Researcher: A lone arginine stands out on the largely hydrophobic, helical site of our target, a SKP1 component dimerisation domain-containing protein from Cotesia. The binder is a nanobody.

The target sequence is: MNRGNGDFVTIRCSDGDIRTRRSALQPYRALYEARSAFSGALSEIRLPHLPTSVAGQIVTWAERHMNDPGRSSFEPTQNVDVTLTPEDSNQLSSLDINTLLQVIQASDEYIILDLLSGACKRAAEVFENTDPMVLRRELFNGESGFSEEEEERLRHETEWIEEL

The starting nanobody, our first reference, is: QVQLVESGGGLVQAGGSLRLSCAASGFTSGLPFYWWYRQAPGKEREWVAAILAFIGVTWYADSVKGRFTISRDNAKNTVYLQMNSLKPEDTAVYYCNVTIFDLSGNTSQYWGQGTQVTVSA

Folding the sequences together gives this model.
């Protein structure tokens, strides 16, 4: 019988659950204050659109930094620029691009500003030397960015120009 | 629900400048990538520039590097294309695209109606 022990919280993800210490998540108020109201229990956080692959990255980061000196809650408009440790860099560089982008979006959504800063630095490293059309194809499974329907519409709308 | 509205197109003499705007509305969450494309009559469409909003990384097609600058207004869902040293070959309809990643890794794309740019010799 688990009576919501004070040391741990469960994150209910789209594809499973992850447990972590409350102190690890303490700086990330947007993550637990809004979500715990839906559950009615501080012992769990419901994130039904977040896969465990992303939540696990948040937890891994949070647990590594939970005892950092001076760690405090983040304000939504705060500018945060982290210096990545070797362990931080190893975590982020191990991610495929889709997972990295999901981590960035989740960190922005839930105001996890230290992870956001680090993940954005890693993404900048990846993207600055990548052909954007290769990146578009790999991420969006798309070639030109126009659908067949949009291509047909554009052909009709521009036919008059050729008659000039 | 997502809507993109381009503006700023027009007629300009070669060597002139124009600033295109793409105002986005109607999306509530997601990580946006903004793209500018163009299509001249009888030509294949081509990408021109891109920006990943939160990271600030920008890309340019070789044909426009050094002449065009893509940027995003802070706190606004508006992307700009500053077009300098315009040439007649830049004449085209310019389109804005936003591609949005969600928390599940799914994507959706949205296009504007386009704005005409005409560069006279």
């Amino acid at each position: 019988m688990n009576r919501g022990n004070g040391d741990f919280v469960t994150i209910r993800c789209s594809d499973g659950d992850i447990r972590t210490r409350r102190s690890a998540l303490q700086p990330y108020r947007a993550l637990y204050e809004a979500r715990s109201a839906f559950s009615g229990a501080l012992s769990e956080i419901r994130l039904p659109h977040l896969p465990t692959s992303v939540a696990g990255q948040i937890v891994t980061w949070a647990e590594r930094h939970m005892n950092d000196p001076g760690r405090s809650s983040f304000e939504p408009t705060q500018n945060v620029d982290v210096t990545l440790t070797p362990e931080d860099s190893n975590q982020l560089s191990s991610l495929d691009i889709n997972t990295l982008l999901q981590v960035i979006q989740a960190s922005d959504e839930y105001i996890i500003l230290d992870l956001l800063s680090g993940a954005c630095k890693r993404a900048a490293e990846v993207f600055e030397n990548t052909d954007p059309m290769v990146l578009r194809r790999e991420l969006f499974n798309g070639e030109s960015g126009f659908s067949e329907e949009e291509e047909e519409r554009l052909r009709h709308e521009t036919e008059w120009i050729e008659e000039l | 629900q997502v809507q993109l509205v381009e503006s700023g197109g027009g007629l300009v003499q070669a060597g002139g400048s124009l600033r295109l705007s793409c105002a986005a509305s109607g999306f509530t969450s997601g990580l946006p990538f903004y793209w500018w494309y163009r299509q001249a009559p009888g030509k294949e469409r081509e990408w021109v520039a891109a920006i990943l909003a939160f990271i600030g990384v920008t890309w340019y097609a070789d044909s426009v590097k050094g002449r065009f600058t893509i940027s995003r207004d802070n706190a606004k869902n508006t992307v700009y294309l500053q077009m300098n040293s315009l040439k007649p070959e830049d004449t085209a309809v310019y389109y804005c695209n936003v591609t949005i990643f969600d928390l599940s890794g799914n994507t959706s794309q949205y296009w504007g109606q386009g704005t005409q740019v005409t560069v006279s010799a």

Modeller: Every structure and outcome here is computed, by assessing the interface of a predicted complex, and none is measured. Numbering is sequential along each chain and follows no antibody scheme. Mutations are always in the binder.

Researcher: G30 in CDR1 grazes target Q105. W59 in CDR2 hydrogen-bonds to the backbone of target F127 and T130 and rests against F127, P132 and L135. Should G30T with W59F be considered a gain-of-binding mutant?

Modeller: No, it is predicted to lose binding, so the reference stays. Binder T30 still only grazes target Q105, while F59 gives up both hydrogen bonds and target L135. Phenylalanine lacks tryptophan's ring NH, a plausible cause, though the two mutations cannot be separated.

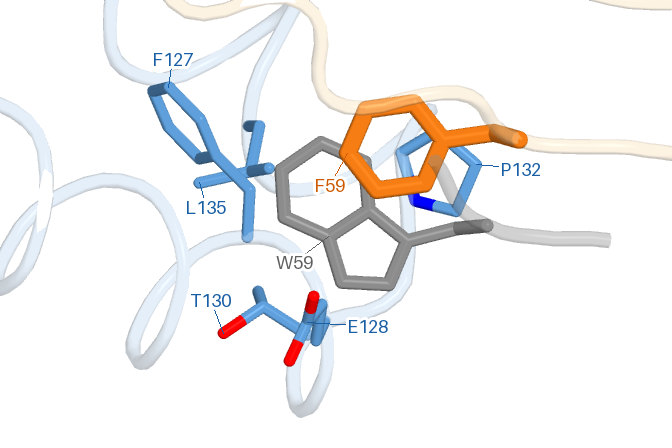
W59F beside target F127, T130, P132 and L135, with the old side chain gray, the new one orange and target residues blue. Only one of the repeated predictions is pictured each time, with dashes for its possible hydrogen bonds; a bond that most other predictions lack is treated as absent in the text.

Researcher: W35 in CDR1 lies against target P132 and that arginine, R136. Can W35E be regarded as beneficial for engaging the target?

Modeller: No, it is detrimental in the prediction and is dropped. The glutamate forms a salt bridge with target R136 but loses P132. The charge pair probably cannot repay the loss of a broad aromatic surface.

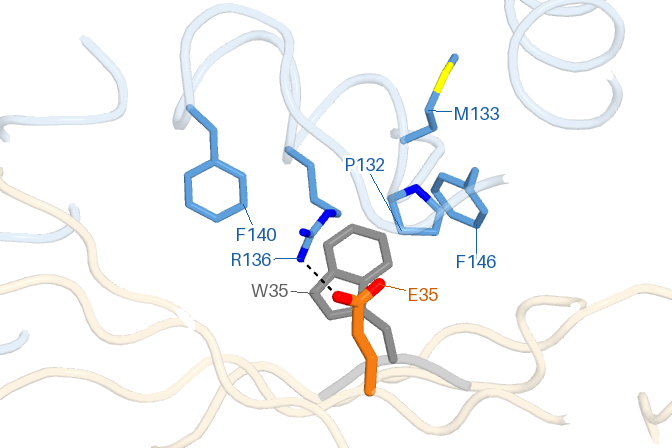
W35E with target P132, M133, R136 and F140.

Researcher: In CDR3, L103 touches target Q105 and A106, and its backbone hydrogen-bonds to Q102. Binder Q109 hydrogen-bonds to target R136. What do L103I and Q109E together do to the strength of the complex?

Modeller: They strengthen the modelled complex, and this mutant becomes the reference. Binder I103 keeps those contacts and adds target H49 and L50, while binder E109 forms a salt bridge with target R136. Better shape fit and complementary charge may both help, but neither can take the credit alone.

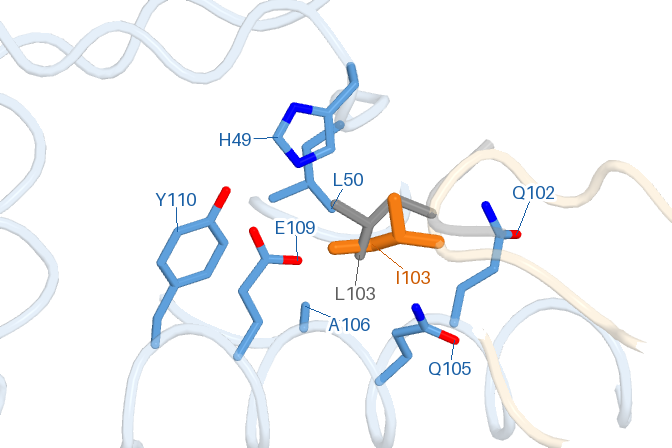
L103I among target H49, L50, Q102, Q105 and A106.

Researcher: F101 in CDR3 contacts target N98, L101 and Q102. Characterise the binding outcome of F101H.

Modeller: Predicted binding is essentially unchanged, and the reference stands. The histidine keeps target N98 and L101, loses Q102 and makes a backbone hydrogen bond with Q105. Binder T107 also gains a bond to the backbone of target L139, so gains may offset losses.

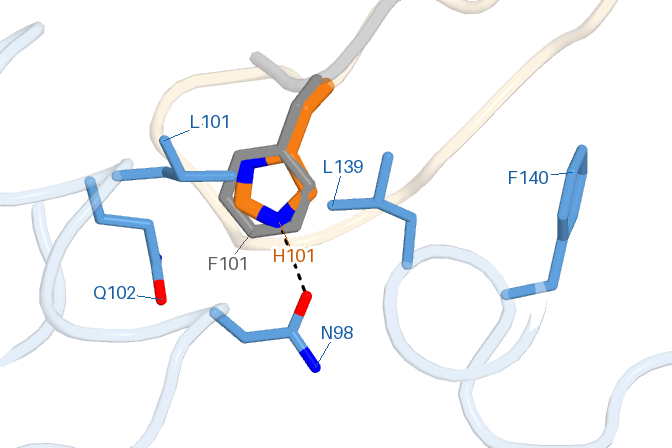
F101H near target N98, L101 and Q102.

Researcher: S104 in CDR3 hydrogen-bonds to the backbone of target H49, and its own backbone bonds to target Q102. Does S104A weaken or strengthen the binder's grip?

Modeller: Neither, the expected grip is about the same, and serine stays. Alanine loses the bond to target H49 but retains the one to Q102, suggesting that the hydroxyl contributes little.

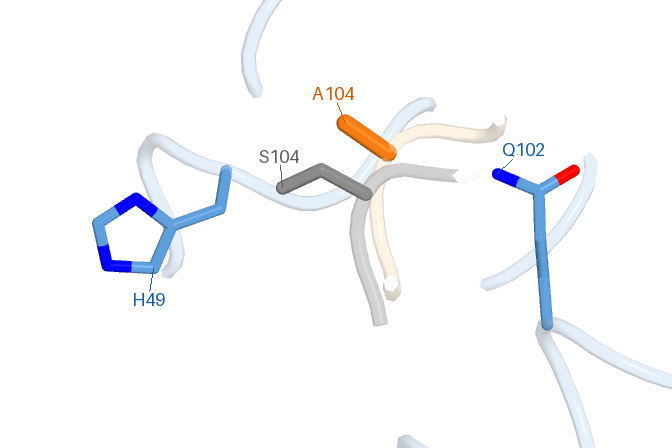
S104A beside target H49 and Q102.

Researcher: N97 in CDR3 hydrogen-bonds to target R136. Does N97V count as a gain-of-binding mutation?

Modeller: No, it is predicted to be neutral and is not kept. Valine makes no lasting contact with the target. The lost bond may be dispensable because other binder residues already engage that arginine.

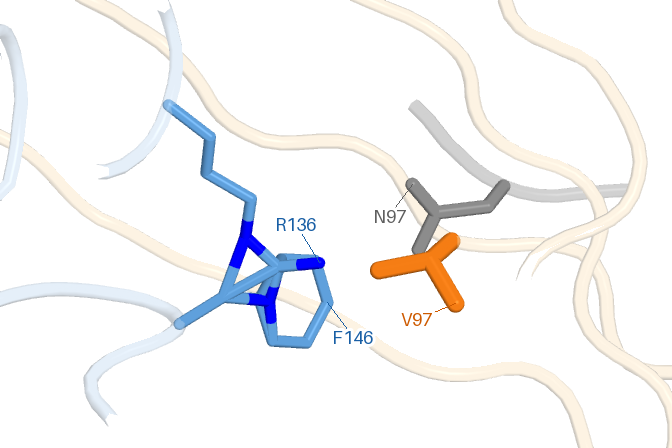
N97V with target R136 and F146.

Researcher: T99 in CDR3 leans on target F140. Is T99L beneficial for engagement?

Modeller: No, the prediction finds it inconsequential, so threonine remains. Leucine reaches target R136 as well as F140, but binder F33 trades target F127 and F140 for L135. The extra bulk seems to redistribute contacts without improving the fit.

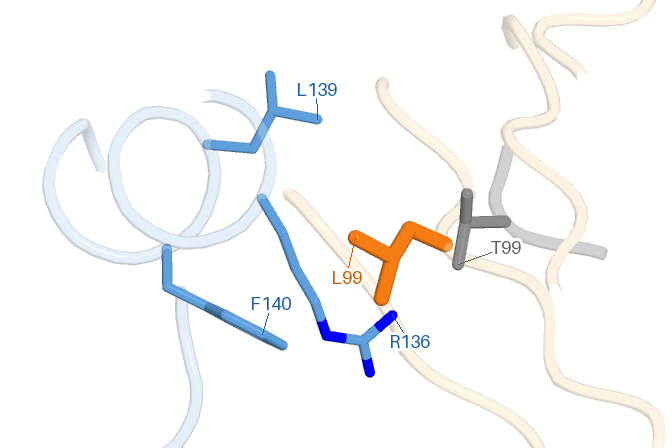
T99L beside target R136, L139 and F140.

Researcher: N106 in CDR3 has no persistent contact with the target. What does N106P do to the strength of the complex?

Modeller: It is predicted to strengthen it and joins the reference. Proline makes no persistent contact either, but binder D102 gains a hydrogen bond to target Q105 and binder F54 meets target D108, while the bonds from binder I103 to target Q102 and binder S104 to target H49 disappear. These exchanges do not clearly explain the gain. Proline restricts the backbone and may favor a loop shape that suits the site.

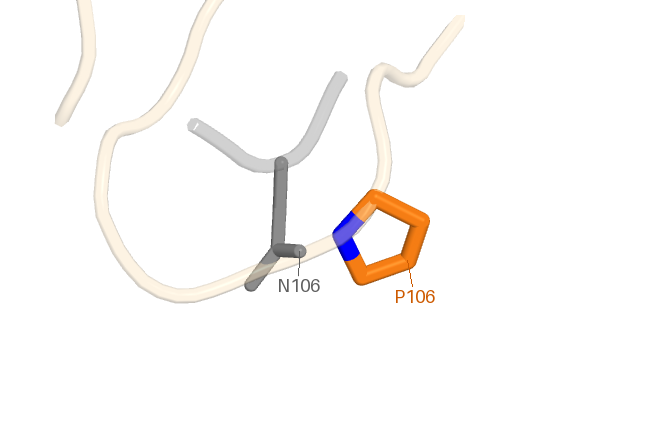
N106P, with no target residue near enough to be drawn.

Researcher: T107 in CDR3 sits against target F140. How would you characterise binding with T107V?

Modeller: Computed binding is about the same, and the reference is retained. Valine has a similar branched shape and still touches target F140, so the threonine hydroxyl appears unimportant here.

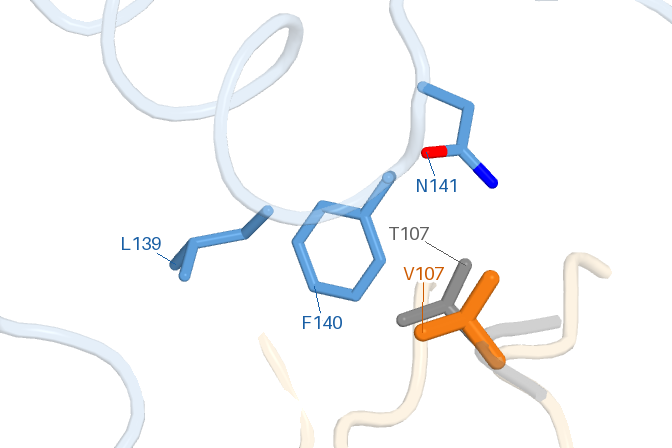
T107V near target L139, F140 and N141.

Researcher: In the present reference, binder F101 touches target L139 and F140 as well as N98, L101 and Q102. Does F101H weaken or strengthen the grip in this setting?

Modeller: It weakens the predicted grip and is rejected. Histidine holds only target N98 and L101. The phenylalanine now spans more hydrophobic surface, so a smaller, more polar ring probably has more to lose than when this mutation was neutral.

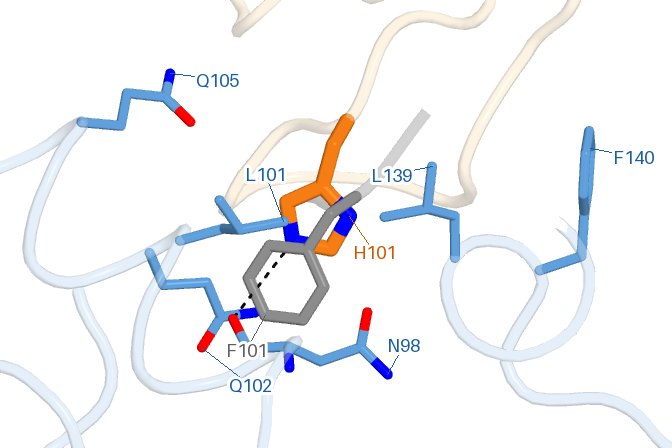
F101H among target N98, L101, Q102, L139 and F140.

Researcher: F33 in CDR1 nestles among target L101, F127, L139 and F140. Should F33Y be considered a gain-of-binding mutation?

Modeller: No, it loses binding in the model, so phenylalanine stays. Tyrosine hydrogen-bonds to the backbone of target P132 and touches L135 and F140, but leaves L101, F127 and L139. Satisfying the hydroxyl likely draws the ring out of its hydrophobic seat.

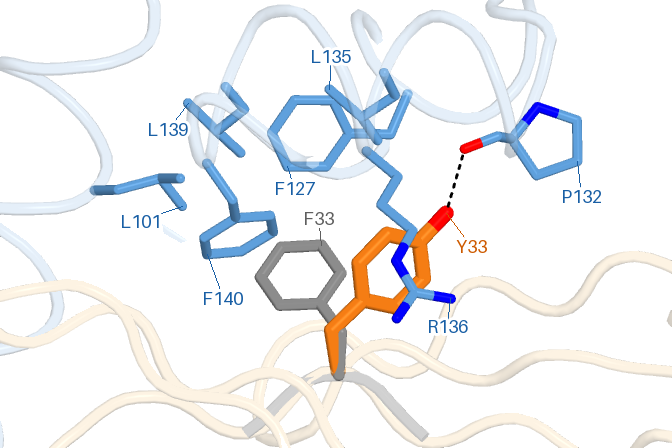
F33Y with target L101, F127, P132, L135, L139 and F140.

Researcher: F54 in CDR2 rests on target I104 and D108. Can F54V be regarded as beneficial?

Modeller: No, it is inconsequential for predicted binding and is left out. Valine only brushes target I104 and C120, and the binder shifts on the site. New contacts, from binder I55 to target A123 and binder I103 to target P51, may compensate for the missing ring.

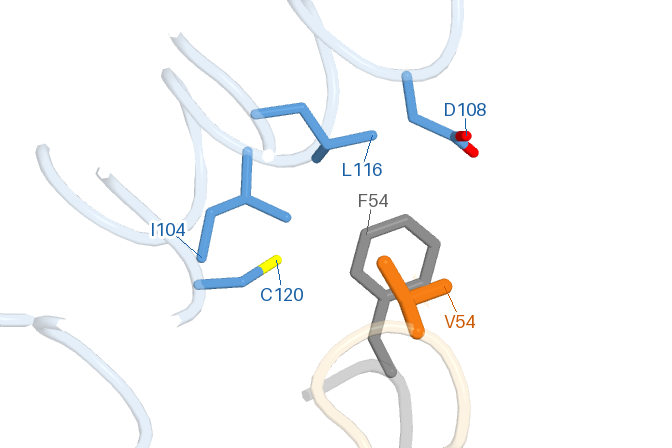
F54V near target I104, D108, L116 and C120.

Researcher: L31 in CDR1 fits against target L101, I104 and Q105. How does L31W affect the strength of the complex?

Modeller: It greatly weakens the modelled complex and is discarded. Tryptophan keeps target I104 and Q105 but loses L101. Binder F33, W35 and F101 also lose target F127, P132 and N98, respectively, which suggests that the large ring disturbs the surrounding fit.

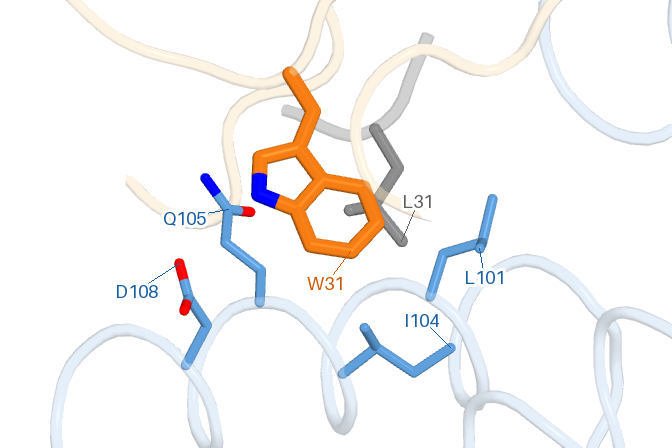
L31W beside target L101, I104, Q105 and D108.

Researcher: Binder F101 spans target N98, L101, Q102, L139 and F140, and binder T107 also touches F140. Characterise the outcome of combining F101H and T107V.

Modeller: Predicted binding is severely impaired, and neither is adopted. The histidine retains only target L139, while the valine keeps F140 and adds a backbone-to-backbone bond with G145. Binder L31 and F33 lose contacts too. On this reference T107V alone is neutral and F101H alone is less damaging, so the pair seems to compound the disruption of the hydrophobic cluster.

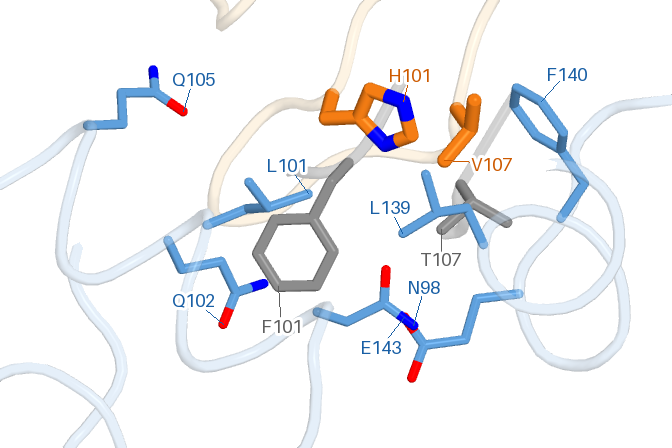
F101H and T107V with target N98, L101, Q102, L139 and F140.

Researcher: Binder T99 touches target F140, and binder S104 now rests against target H49. Do T99I and S104T together loosen or tighten the grip?

Modeller: They are expected to loosen it, so the reference holds. Binder T104 keeps target H49, but the isoleucine exchanges target F140 for R136 and L139. The binder moves, and its F33 and F101 both lose target F140. Crowding by isoleucine, which branches nearer the backbone than the tolerated leucine, is plausible, although S104T may contribute.

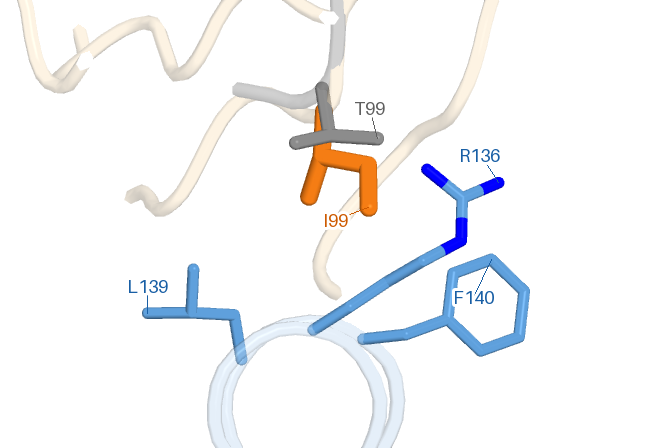
T99I beside target R136, L139 and F140.

Researcher: L52 in CDR2 contacts target F127. Is L52F a gain-of-binding mutation?

Modeller: Yes, it is predicted to gain binding, and it enters the reference. Phenylalanine reaches target L101 as well as F127, probably filling spare hydrophobic space between them. Elsewhere, binder I103 gains target P51 and V54, while binder I55 loses target F127.

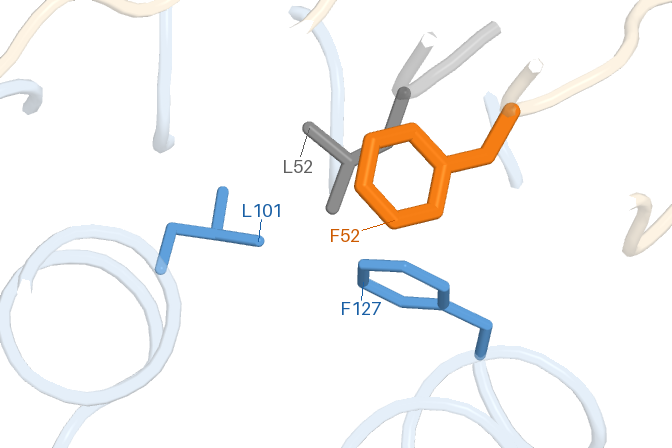
L52F with target L101 and F127.

Researcher: In CDR2, I55 touches target C120, and V57 touches target A124 and F127. Are I55L and V57I together beneficial for engagement?

Modeller: No, their computed effect is inconsequential, and they are not carried forward. Both positions keep the same partners, so this patch seems to accept similar aliphatic side chains.

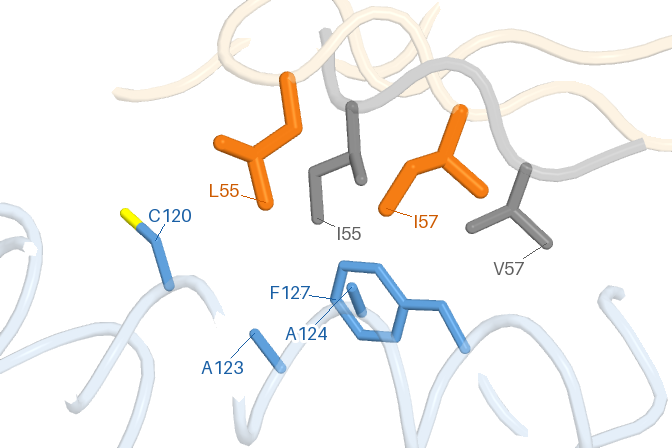
I55L and V57I near target C120, A123, A124 and F127.

Researcher: Which design comes out best overall?

Modeller: The one carrying L52F, L103I, N106P and Q109E. It is predicted to bind far better than the starting nanobody, and its interface is modelled with confidence.

Its sequence is: QVQLVESGGGLVQAGGSLRLSCAASGFTSGLPFYWWYRQAPGKEREWVAAIFAFIGVTWYADSVKGRFTISRDNAKNTVYLQMNSLKPEDTAVYYCNVTIFDISGPTSEYWGQGTQVTVSA

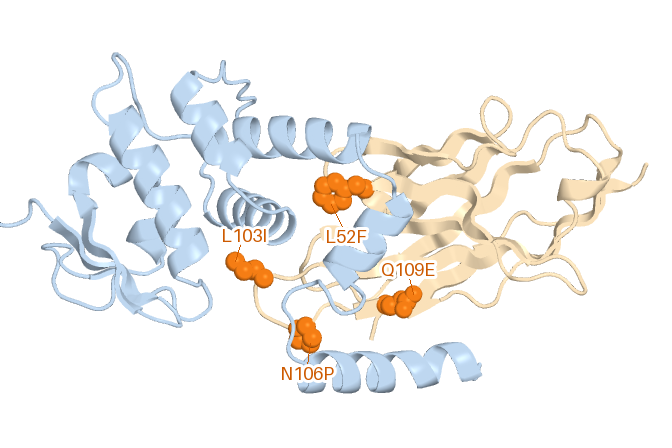
The whole final complex, with the target pale blue, the binder pale orange and side chains that differ from the start as orange spheres.

Researcher: What does this target want from a binder?

Modeller: The predictions favor phenylalanines at binder positions 33, 52 and 101, covering the hydrophobic surface of target L101, F127, L139 and F140, with a moderately sized leucine at binder position 31. They also favor keeping binder W35 against target P132 and R136, and probably binder W59 with its bonds to the target backbone. In CDR3 they favor proline at 106, and isoleucine at 103 together with glutamate at 109, which pairs with target R136.

Binder positions 54, 55, 57, 97, 99, 104 and 107 tolerate some substitutions without predicted gain, though tolerance alone does not guarantee tolerance in combination. The changes to avoid are tryptophan's bulk at 31, more polar rings at 33 or 101, and trading the aromatic surface at 35 for a charge. In these models, a new hydrogen bond or salt bridge does not make up for disrupting the central hydrophobic fit.